The starting design was a 124-residue nanobody with no settled position on its target, a PilZ domain-containing protein from Methylobacterium. All structures and binding effects here are computed predictions, not experimental measurements. Numbering runs sequentially along each chain, without an antibody scheme.

Target: MNERRIDERRRKDEAGLIAIDEHTTLPCIIYDISASGVRLILPETALVPDTFILHSACIEGIEVCRVVWRSDETIGATFSRTAA

Starting nanobody: QVQLQESGGGLVQAGDSLRLSCAASGRTFSIGRSGWFRQAPGKEREFVAGIRLLLGRTHYADFVKGRFTISRDNVKNTVYLQMNSLKPEDTAVYYCAARRRYFGDFSEGDFDYWGQGTQVTVSS

Structure prediction before any mutation:
């Protein structure tokens, strides 16, 4: 049975940067992370495109993310497979 | 790597207002927590007010609610404490503190960076 390792969320409380374009990043907090995705906190989630790049010290390299849901101050996103 | 510098302290009369500022330099930015603590002669340092910088969430010690307001300007990397209706009992050295993590409490031991302090003296 797939135990859904994505169900194991590790609270991170780490700084992150969401890249909007080559000149613009938005600061965020990585609230928690799992194998499949991340929850992010930031003040204006509507500014984040549906697909975005996330940078953080707690993530090796960069992660391409896809928004699953958003509220005013929180984004739930999945890690996308690398775009070809 | 974060340096904090308080300003705005001084001698005032009871009932007056003062605004303290805490300017951060180095790699301080809008993500962590900041707070004000105070220490009167012969007393332990105590929490006054705190703020979680990214979203601006504020927290106050019971004894100062309603008289003091903490705020921040993330563009200037500065945190403020507006102190109204000052009493002689508010006389203390006021310290700015910071932690680069957003979550956590406002206990003295949870902060990594401290300013040198600014004296506030309220005469009756």
């Amino acid at each position: 049975m797939n135990e859904r390792r994505i169900d194991e969320r590790r609270r991170k409380d780490e700084a992150g940067l969401i890249a909007i374009d080559e000149h613009t990043t938005l600061p965020c907090i990585i609230y928690d992370i799992s194998a499949s995705g991340v929850r992010l906190i930031l003040p204006e989630t509507a500014l984040v495109p549906d697909t975005f790049i996330l940078h953080s010290a707690c993530i090796e390299g960069i992660e391409v993310c896809r928004v699953v849901w958003r509220s005013d101050e929180t984004i739930g996103a999945t890690f996308s497979r690398t775009a070809a | 790597q974060v340096q904090l510098q308080e300003s705005g302290g001084g001698l005032v009369q009871a009932g007056d207002s003062l605004r303290l500022s805490c300017a951060a330099s180095g790699r301080t930015f809008s993500i962590g927590r900041s707070g004000w603590f105070r220490q009167a002669p012969g007393k332990e340092r105590e929490f006054v007010a705190g703020i979680r910088l990214l979203l601006g969430r504020t927290h106050y010690a019971d004894f100062v609610k309603g008289r003091f307001t903490i705020s921040r300007d993330n563009v200037k990397n500065t945190v403020y404490l507006q102190m109204n209706s000052l009493k002689p009992e508010d006389t203390a050295v006021y310290y700015c503190a910071a932690r680069r993590r957003y979550f956590g409490d406002f206990s003295e031991g949870d902060f990594d960076y401290w300013g040198q302090g600014t004296q506030v003296t309220v005469s009756s």

The first candidate made two swaps in the binder's CDR3, Tyr102Arg + Phe103Met, where neither aromatic had a dependable partner. The pair was expected to lower affinity. The placement stayed uncertain, so contacts could not say why.

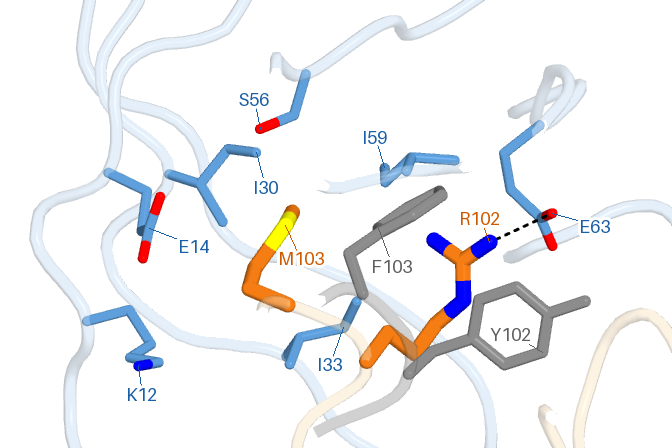
Tyr102Arg + Phe103Met with target Lys12, Glu14 and Ile30, the old binder laid onto the new pose; in close-ups, old side chains are gray, new ones orange and target residues blue. Dashes in these pictures mark polar contacts in a single prediction; some don't hold up in repeat predictions, and the text doesn't count them.

Next, Arg57Leu + Arg101Tyr removed positive charges from CDR2 and CDR3, again at positions with no defined contacts. The predicted hold was looser, and still no reliable pose emerged.

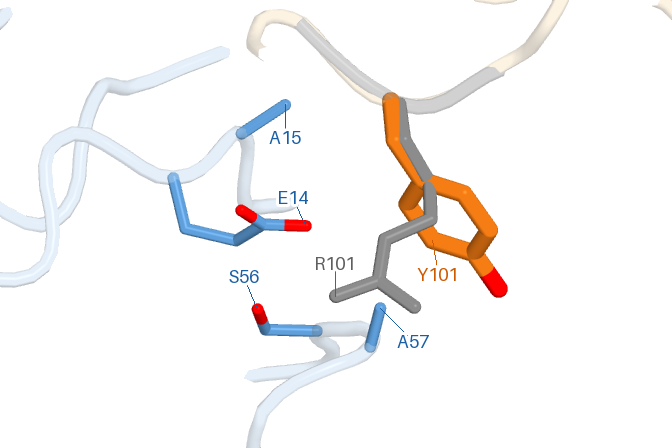
Arg101Tyr with target Glu14, Ala15 and Ser56, the old binder laid onto the new pose.

Ile31Phe + Leu55Phe + Arg101Gln + Phe103Trp put larger rings into all three loops of the unplaced binder and neutralized position 101. This was predicted to weaken binding. The extra aromatic surface found no convincing place to dock.

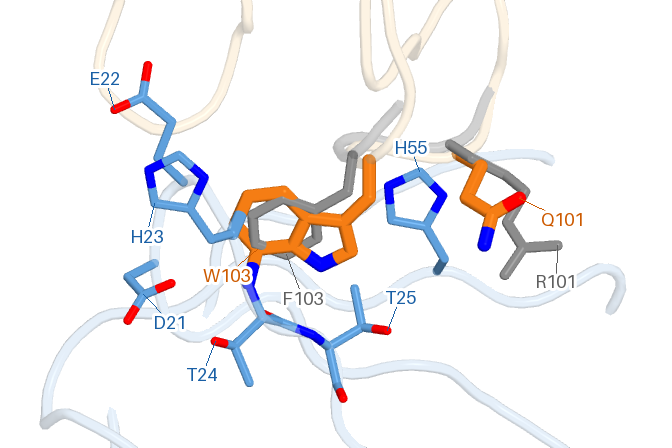
Arg101Gln and Phe103Trp with target Asp21, Glu22 and His23, the old binder laid onto the new pose.

Ile31Lys + Leu55Ile charged CDR1 and shifted a side-chain branch in CDR2, at residues with no established partners. Predicted binding moved downward, with no interface to interpret. The starting nanobody remained the best design so far.

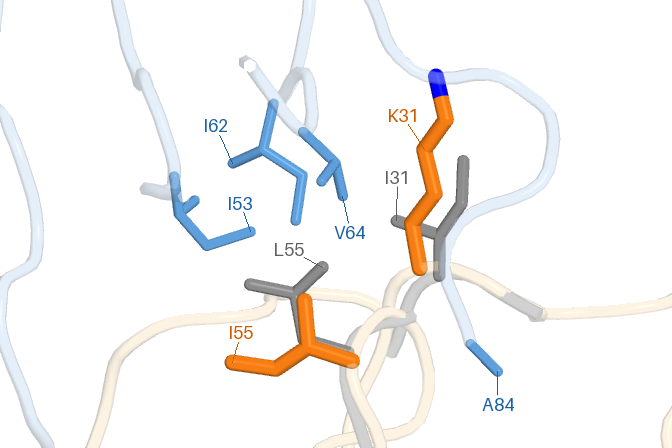
Ile31Lys + Leu55Ile with target Ile53, Ile62 and Val64, the old binder laid onto the new pose.

Ile31Phe + Arg57Thr + Arg101Lys + Ser107Gly altered all three loops, none yet anchored. My read of the prediction was a probable gain in affinity, and this became the best design so far. The binder now settled against the target's strands. Its Phe31 lay on target Ala15, Pro27 and Ile29, while its Lys101 rested against target Asp13, hydrogen-bonded to that residue's backbone and formed a salt bridge with Glu14. Binder Thr57 and Gly107 made no lasting contact. A ring on a nonpolar patch beside a charge pair plausibly fixed the pose, though no swap was isolated, and Phe31 had not sufficed in its earlier combination.

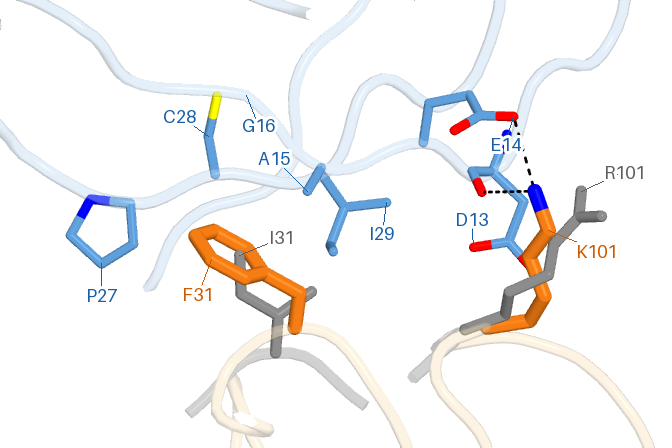
Ile31Phe and Arg101Lys with target Asp13, Glu14, Ala15, Pro27 and Ile29.

On that design came Tyr102Arg + Phe103Leu. Both old residues hydrogen-bonded through their backbones to target Asp13; the tyrosine also leaned on target Ile29, and the phenylalanine on Asp13, Tyr31 and Ile41. The swaps were expected to lower affinity sharply. The pose became unreliable. Arginine and leucine can offer the same backbone bonds, so I suspect the rings helped seat the loop.

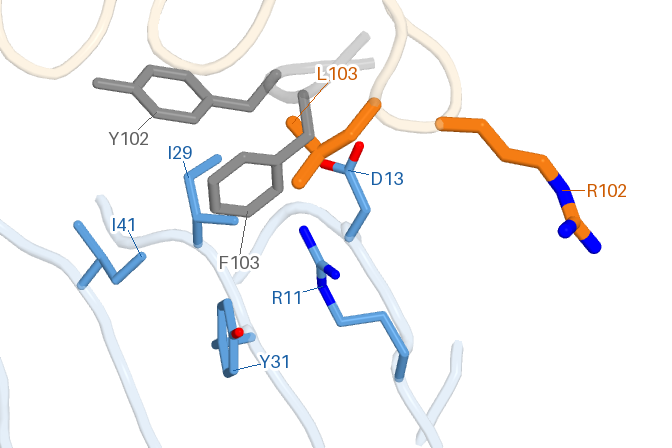
Tyr102Arg + Phe103Leu with target Asp13, Ile29, Tyr31 and Ile41, the variant laid onto the earlier pose.

Phe31Trp + Leu54Ile + Leu55Met + Phe103Val reshaped both contacting phenylalanines and two CDR2 leucines. Binder Leu54 had covered target Pro27, Cys28, Ile29 and Pro43, and Leu55 had met target Ile41, Leu42, Pro43 and Glu73. The modelled hold was far looser, with no trustworthy placement. All the replacements were hydrophobic, which suggested that shape mattered too.

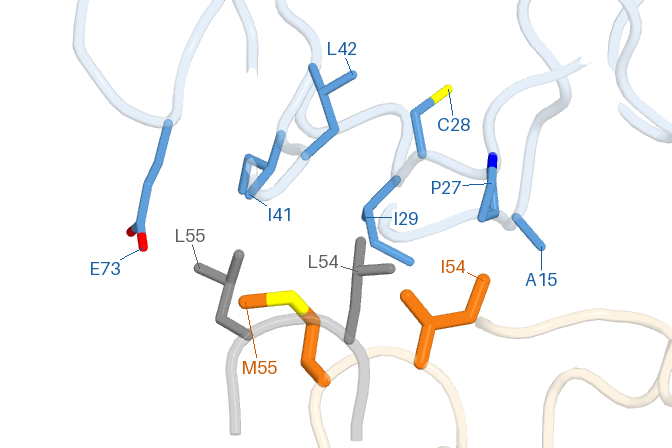
Leu54Ile and Leu55Met with target Pro27, Ile29, Ile41 and Leu42.

Ser30Ile + Arg99His changed a CDR1 and a CDR3 residue, neither steadily touching the target. The pair was predicted to strengthen binding greatly and was carried forward. Binder Ile30 now reached target Pro27, while His99 stayed clear. Extending the nonpolar contact beside the binder's Phe31 was a plausible reason, but an indirect effect of replacing the arginine could not be excluded.

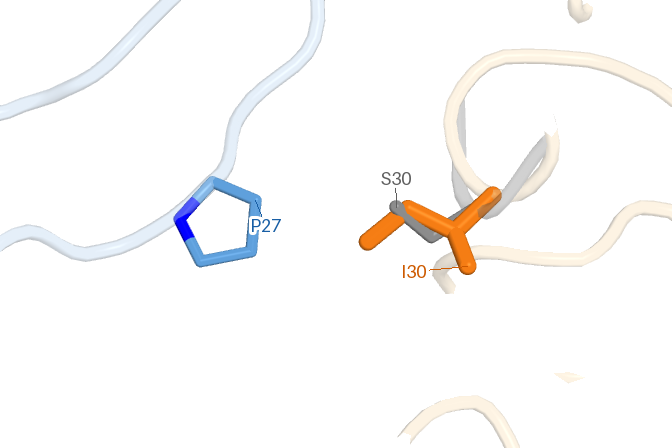
Ser30Ile with target Pro27.

Leu55Phe + Tyr102Arg then replaced the leucine on the target's Ile41 to Pro43 stretch and the tyrosine on target Ile29. Predicted binding fell steeply, and the binder lost its defined position. The ring may have crowded the leucine's site, or the charged arginine may have been a poor partner for isoleucine.

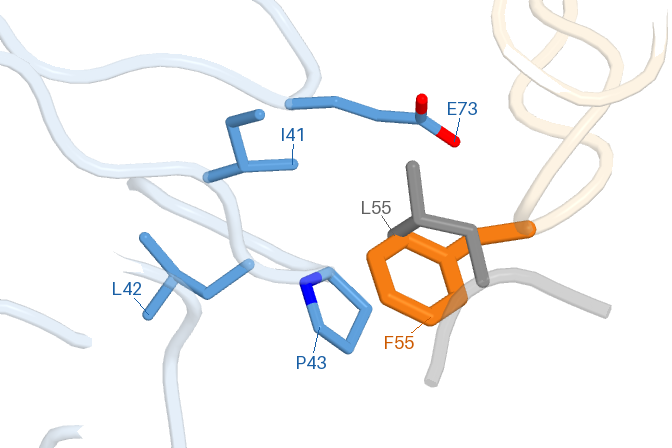
Leu55Phe with target Ile41, Leu42, Pro43 and Glu73.

Leu54Pro + Leu55Val + Tyr102Asn + Phe103Leu shrank the leucines around target Pro43 and the aromatics along target Asp13, of which Phe103 now also touched target Arg11. I read the prediction as a probable large loss in affinity. No dependable pose remained. Smaller side chains presumably covered less of the target, and proline may also have distorted CDR2.

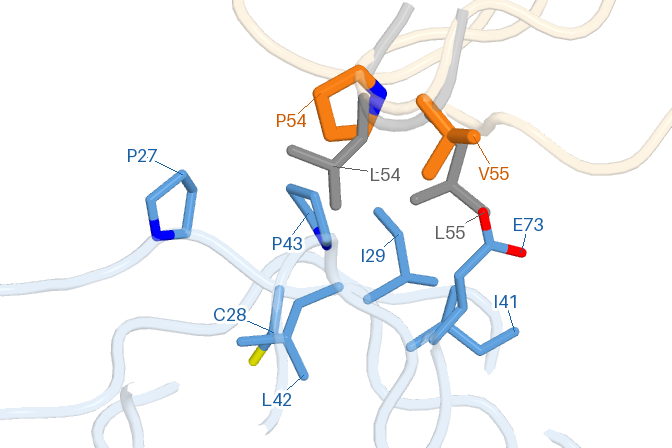
Leu54Pro and Leu55Val with target Pro27, Ile29, Ile41 and Pro43, the variant laid onto the earlier pose.

Arg100Lys + Tyr102Met changed an arginine that only grazed target Glu14, together with the tyrosine on target Ile29. This was expected to reduce affinity substantially. The placement was again uncertain. Since lysine preserved the charge at a marginal contact, trading the ring for a flexible chain seemed the likelier cause, though that was not tested alone.

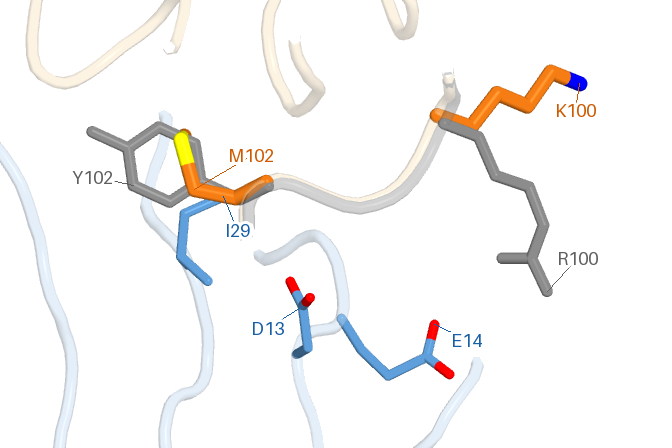
Arg100Lys + Tyr102Met with target Asp13, Glu14 and Ile29, the variant laid onto the earlier pose.

Phe31Tyr + Lys101Arg added a hydroxyl to the ring now lying on target Ala15, Pro27, Cys28 and Ile29, and restored arginine opposite target Asp13 and Glu14. The computed hold was much looser. Yet the pose survived: binder Arg101 made the same interactions as the lysine, and binder Tyr31 gave up only target Cys28. A hydroxyl may be costly on that nonpolar patch, but the contacts hardly explained so large a drop.

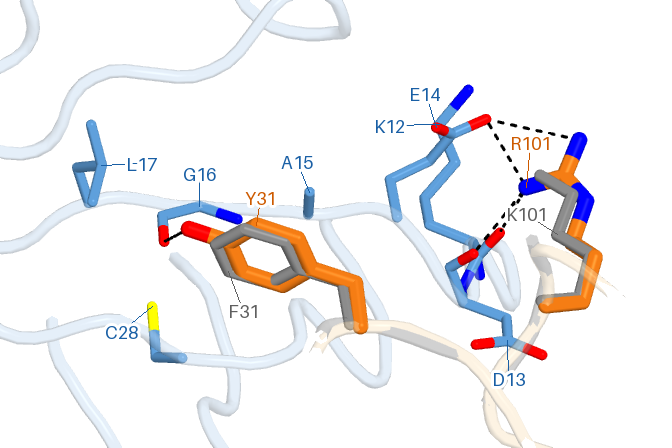
Phe31Tyr + Lys101Arg with target Asp13, Glu14, Ala15 and Cys28.

Phe31Met + Leu55Asn took the ring off that same patch and put an amide where leucine had met target Ile41, Leu42 and Pro43. The swaps were predicted to weaken binding markedly. The binder no longer docked convincingly, perhaps because methionine lacked a flat face or asparagine brought polar atoms against hydrocarbon.

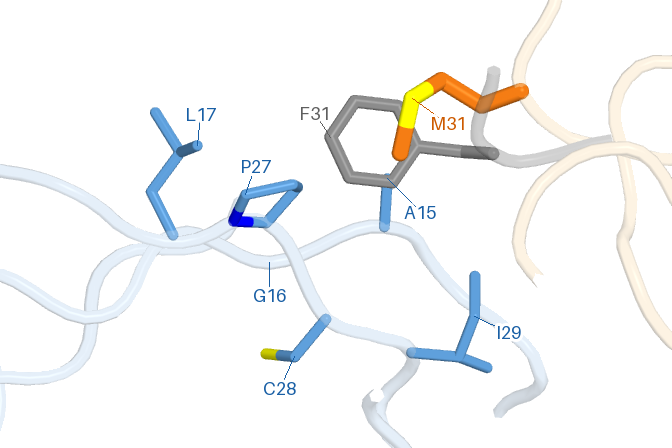
Phe31Met with target Ala15, Pro27, Cys28 and Ile29.

Leu54Ile + Leu55Phe changed only the CDR2 pair spanning target Pro27, Ile29, Ile41 and Pro43. Predicted binding went far downward, and the pose was unresolved. With the other loops unedited, this was the clearest sign that at least one leucine was needed for its shape, since isoleucine branches nearer the backbone and phenylalanine is bulkier.

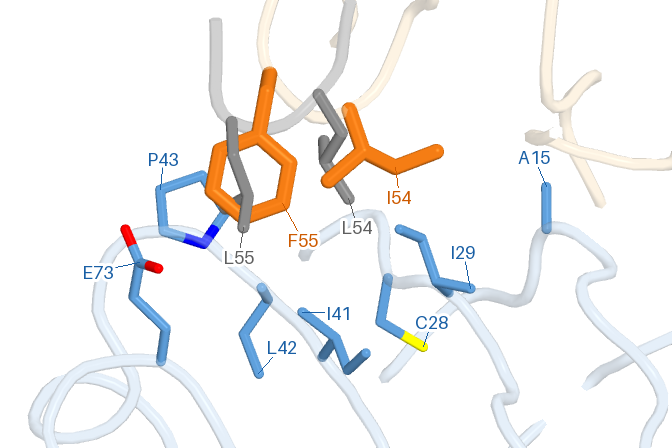
Leu54Ile + Leu55Phe with target Cys28, Ile29, Ile41 and Pro43.

Leu54Thr + Leu55Lys + Tyr102Phe + Phe103Trp made those leucines polar and substituted other rings for the aromatics on target Asp13, Ile29, Tyr31 and Ile41. My read was a probable heavy loss in computed affinity. No reliable placement was found. Losing the hydrophobic CDR2 pair could account for that, so it said little about the new rings.

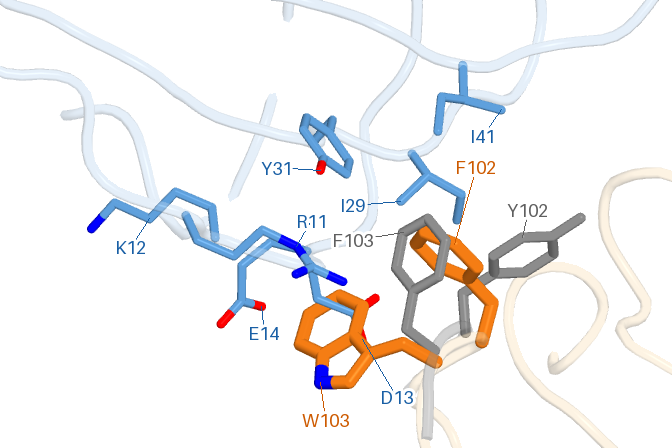
Tyr102Phe and Phe103Trp with target Asp13, Ile29, Tyr31 and Ile41, the variant laid onto the earlier pose.

Arg100Asp + Asp110Glu reversed the charge of the residue brushing target Glu14 and lengthened a CDR3 acid with no steady target partner. The pair was expected to raise affinity and was kept. Neither new residue held a contact with the target, so the interface did not explain the gain; an effect on loop shape was possible.

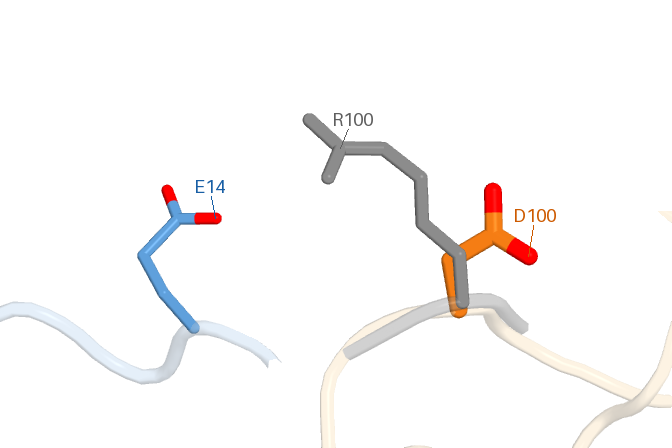
Arg100Asp with target Glu14.

That candidate was the best overall, with a confidently modelled interface and predicted binding far better than at the start. It carried Ser30Ile + Ile31Phe + Arg57Thr + Arg99His + Arg100Asp + Arg101Lys + Ser107Gly + Asp110Glu.

Final nanobody: QVQLQESGGGLVQAGDSLRLSCAASGRTFIFGRSGWFRQAPGKEREFVAGIRLLLGTTHYADFVKGRFTISRDNVKNTVYLQMNSLKPEDTAVYYCAAHDKYFGDFGEGEFDYWGQGTQVTVSS

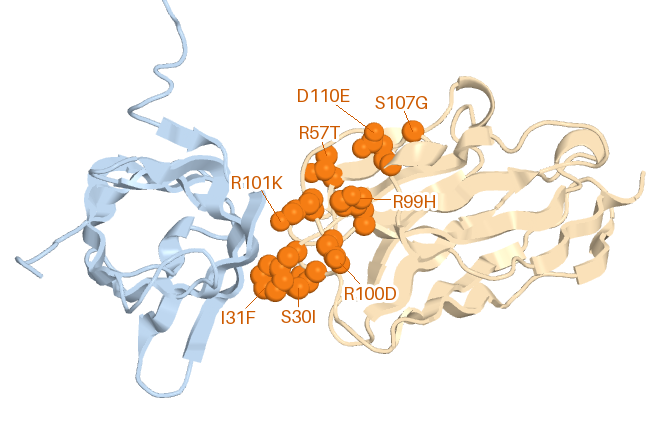
The whole final complex, with the target pale blue, the binder pale orange and side chains that differ from the start as orange spheres.

For this target, the predictions favored close-fitting hydrophobic side chains across the strands and adjoining loops, with a polar anchor alongside. Binder position 31 did best as phenylalanine, on target Ala15 and Pro27 to Ile29. Positions 54 and 55 did best as leucines, together covering target Pro27 to Ile29, Ile41 to Pro43, and Glu73. In CDR3, the predictions favored lysine at 101, bonding to the backbone of target Asp13 and pairing with Glu14. Beside it they favored Tyr102 on target Ile29 and Phe103 on target Tyr31 and Ile41, both with backbone bonds to Asp13.

Once the pose had formed, every candidate that altered any of these six binder positions fared far worse in the predictions, whether the replacements were polar, smaller, bulkier or closely similar. Those swaps always came in groups, so individual tolerances remain uncertain, but such changes are the ones to avoid. The later predicted gains came from outside that core, at 30 with 99 and at 100 with 110, although Ile30's touch on target Pro27 was not among the final design's main contacts.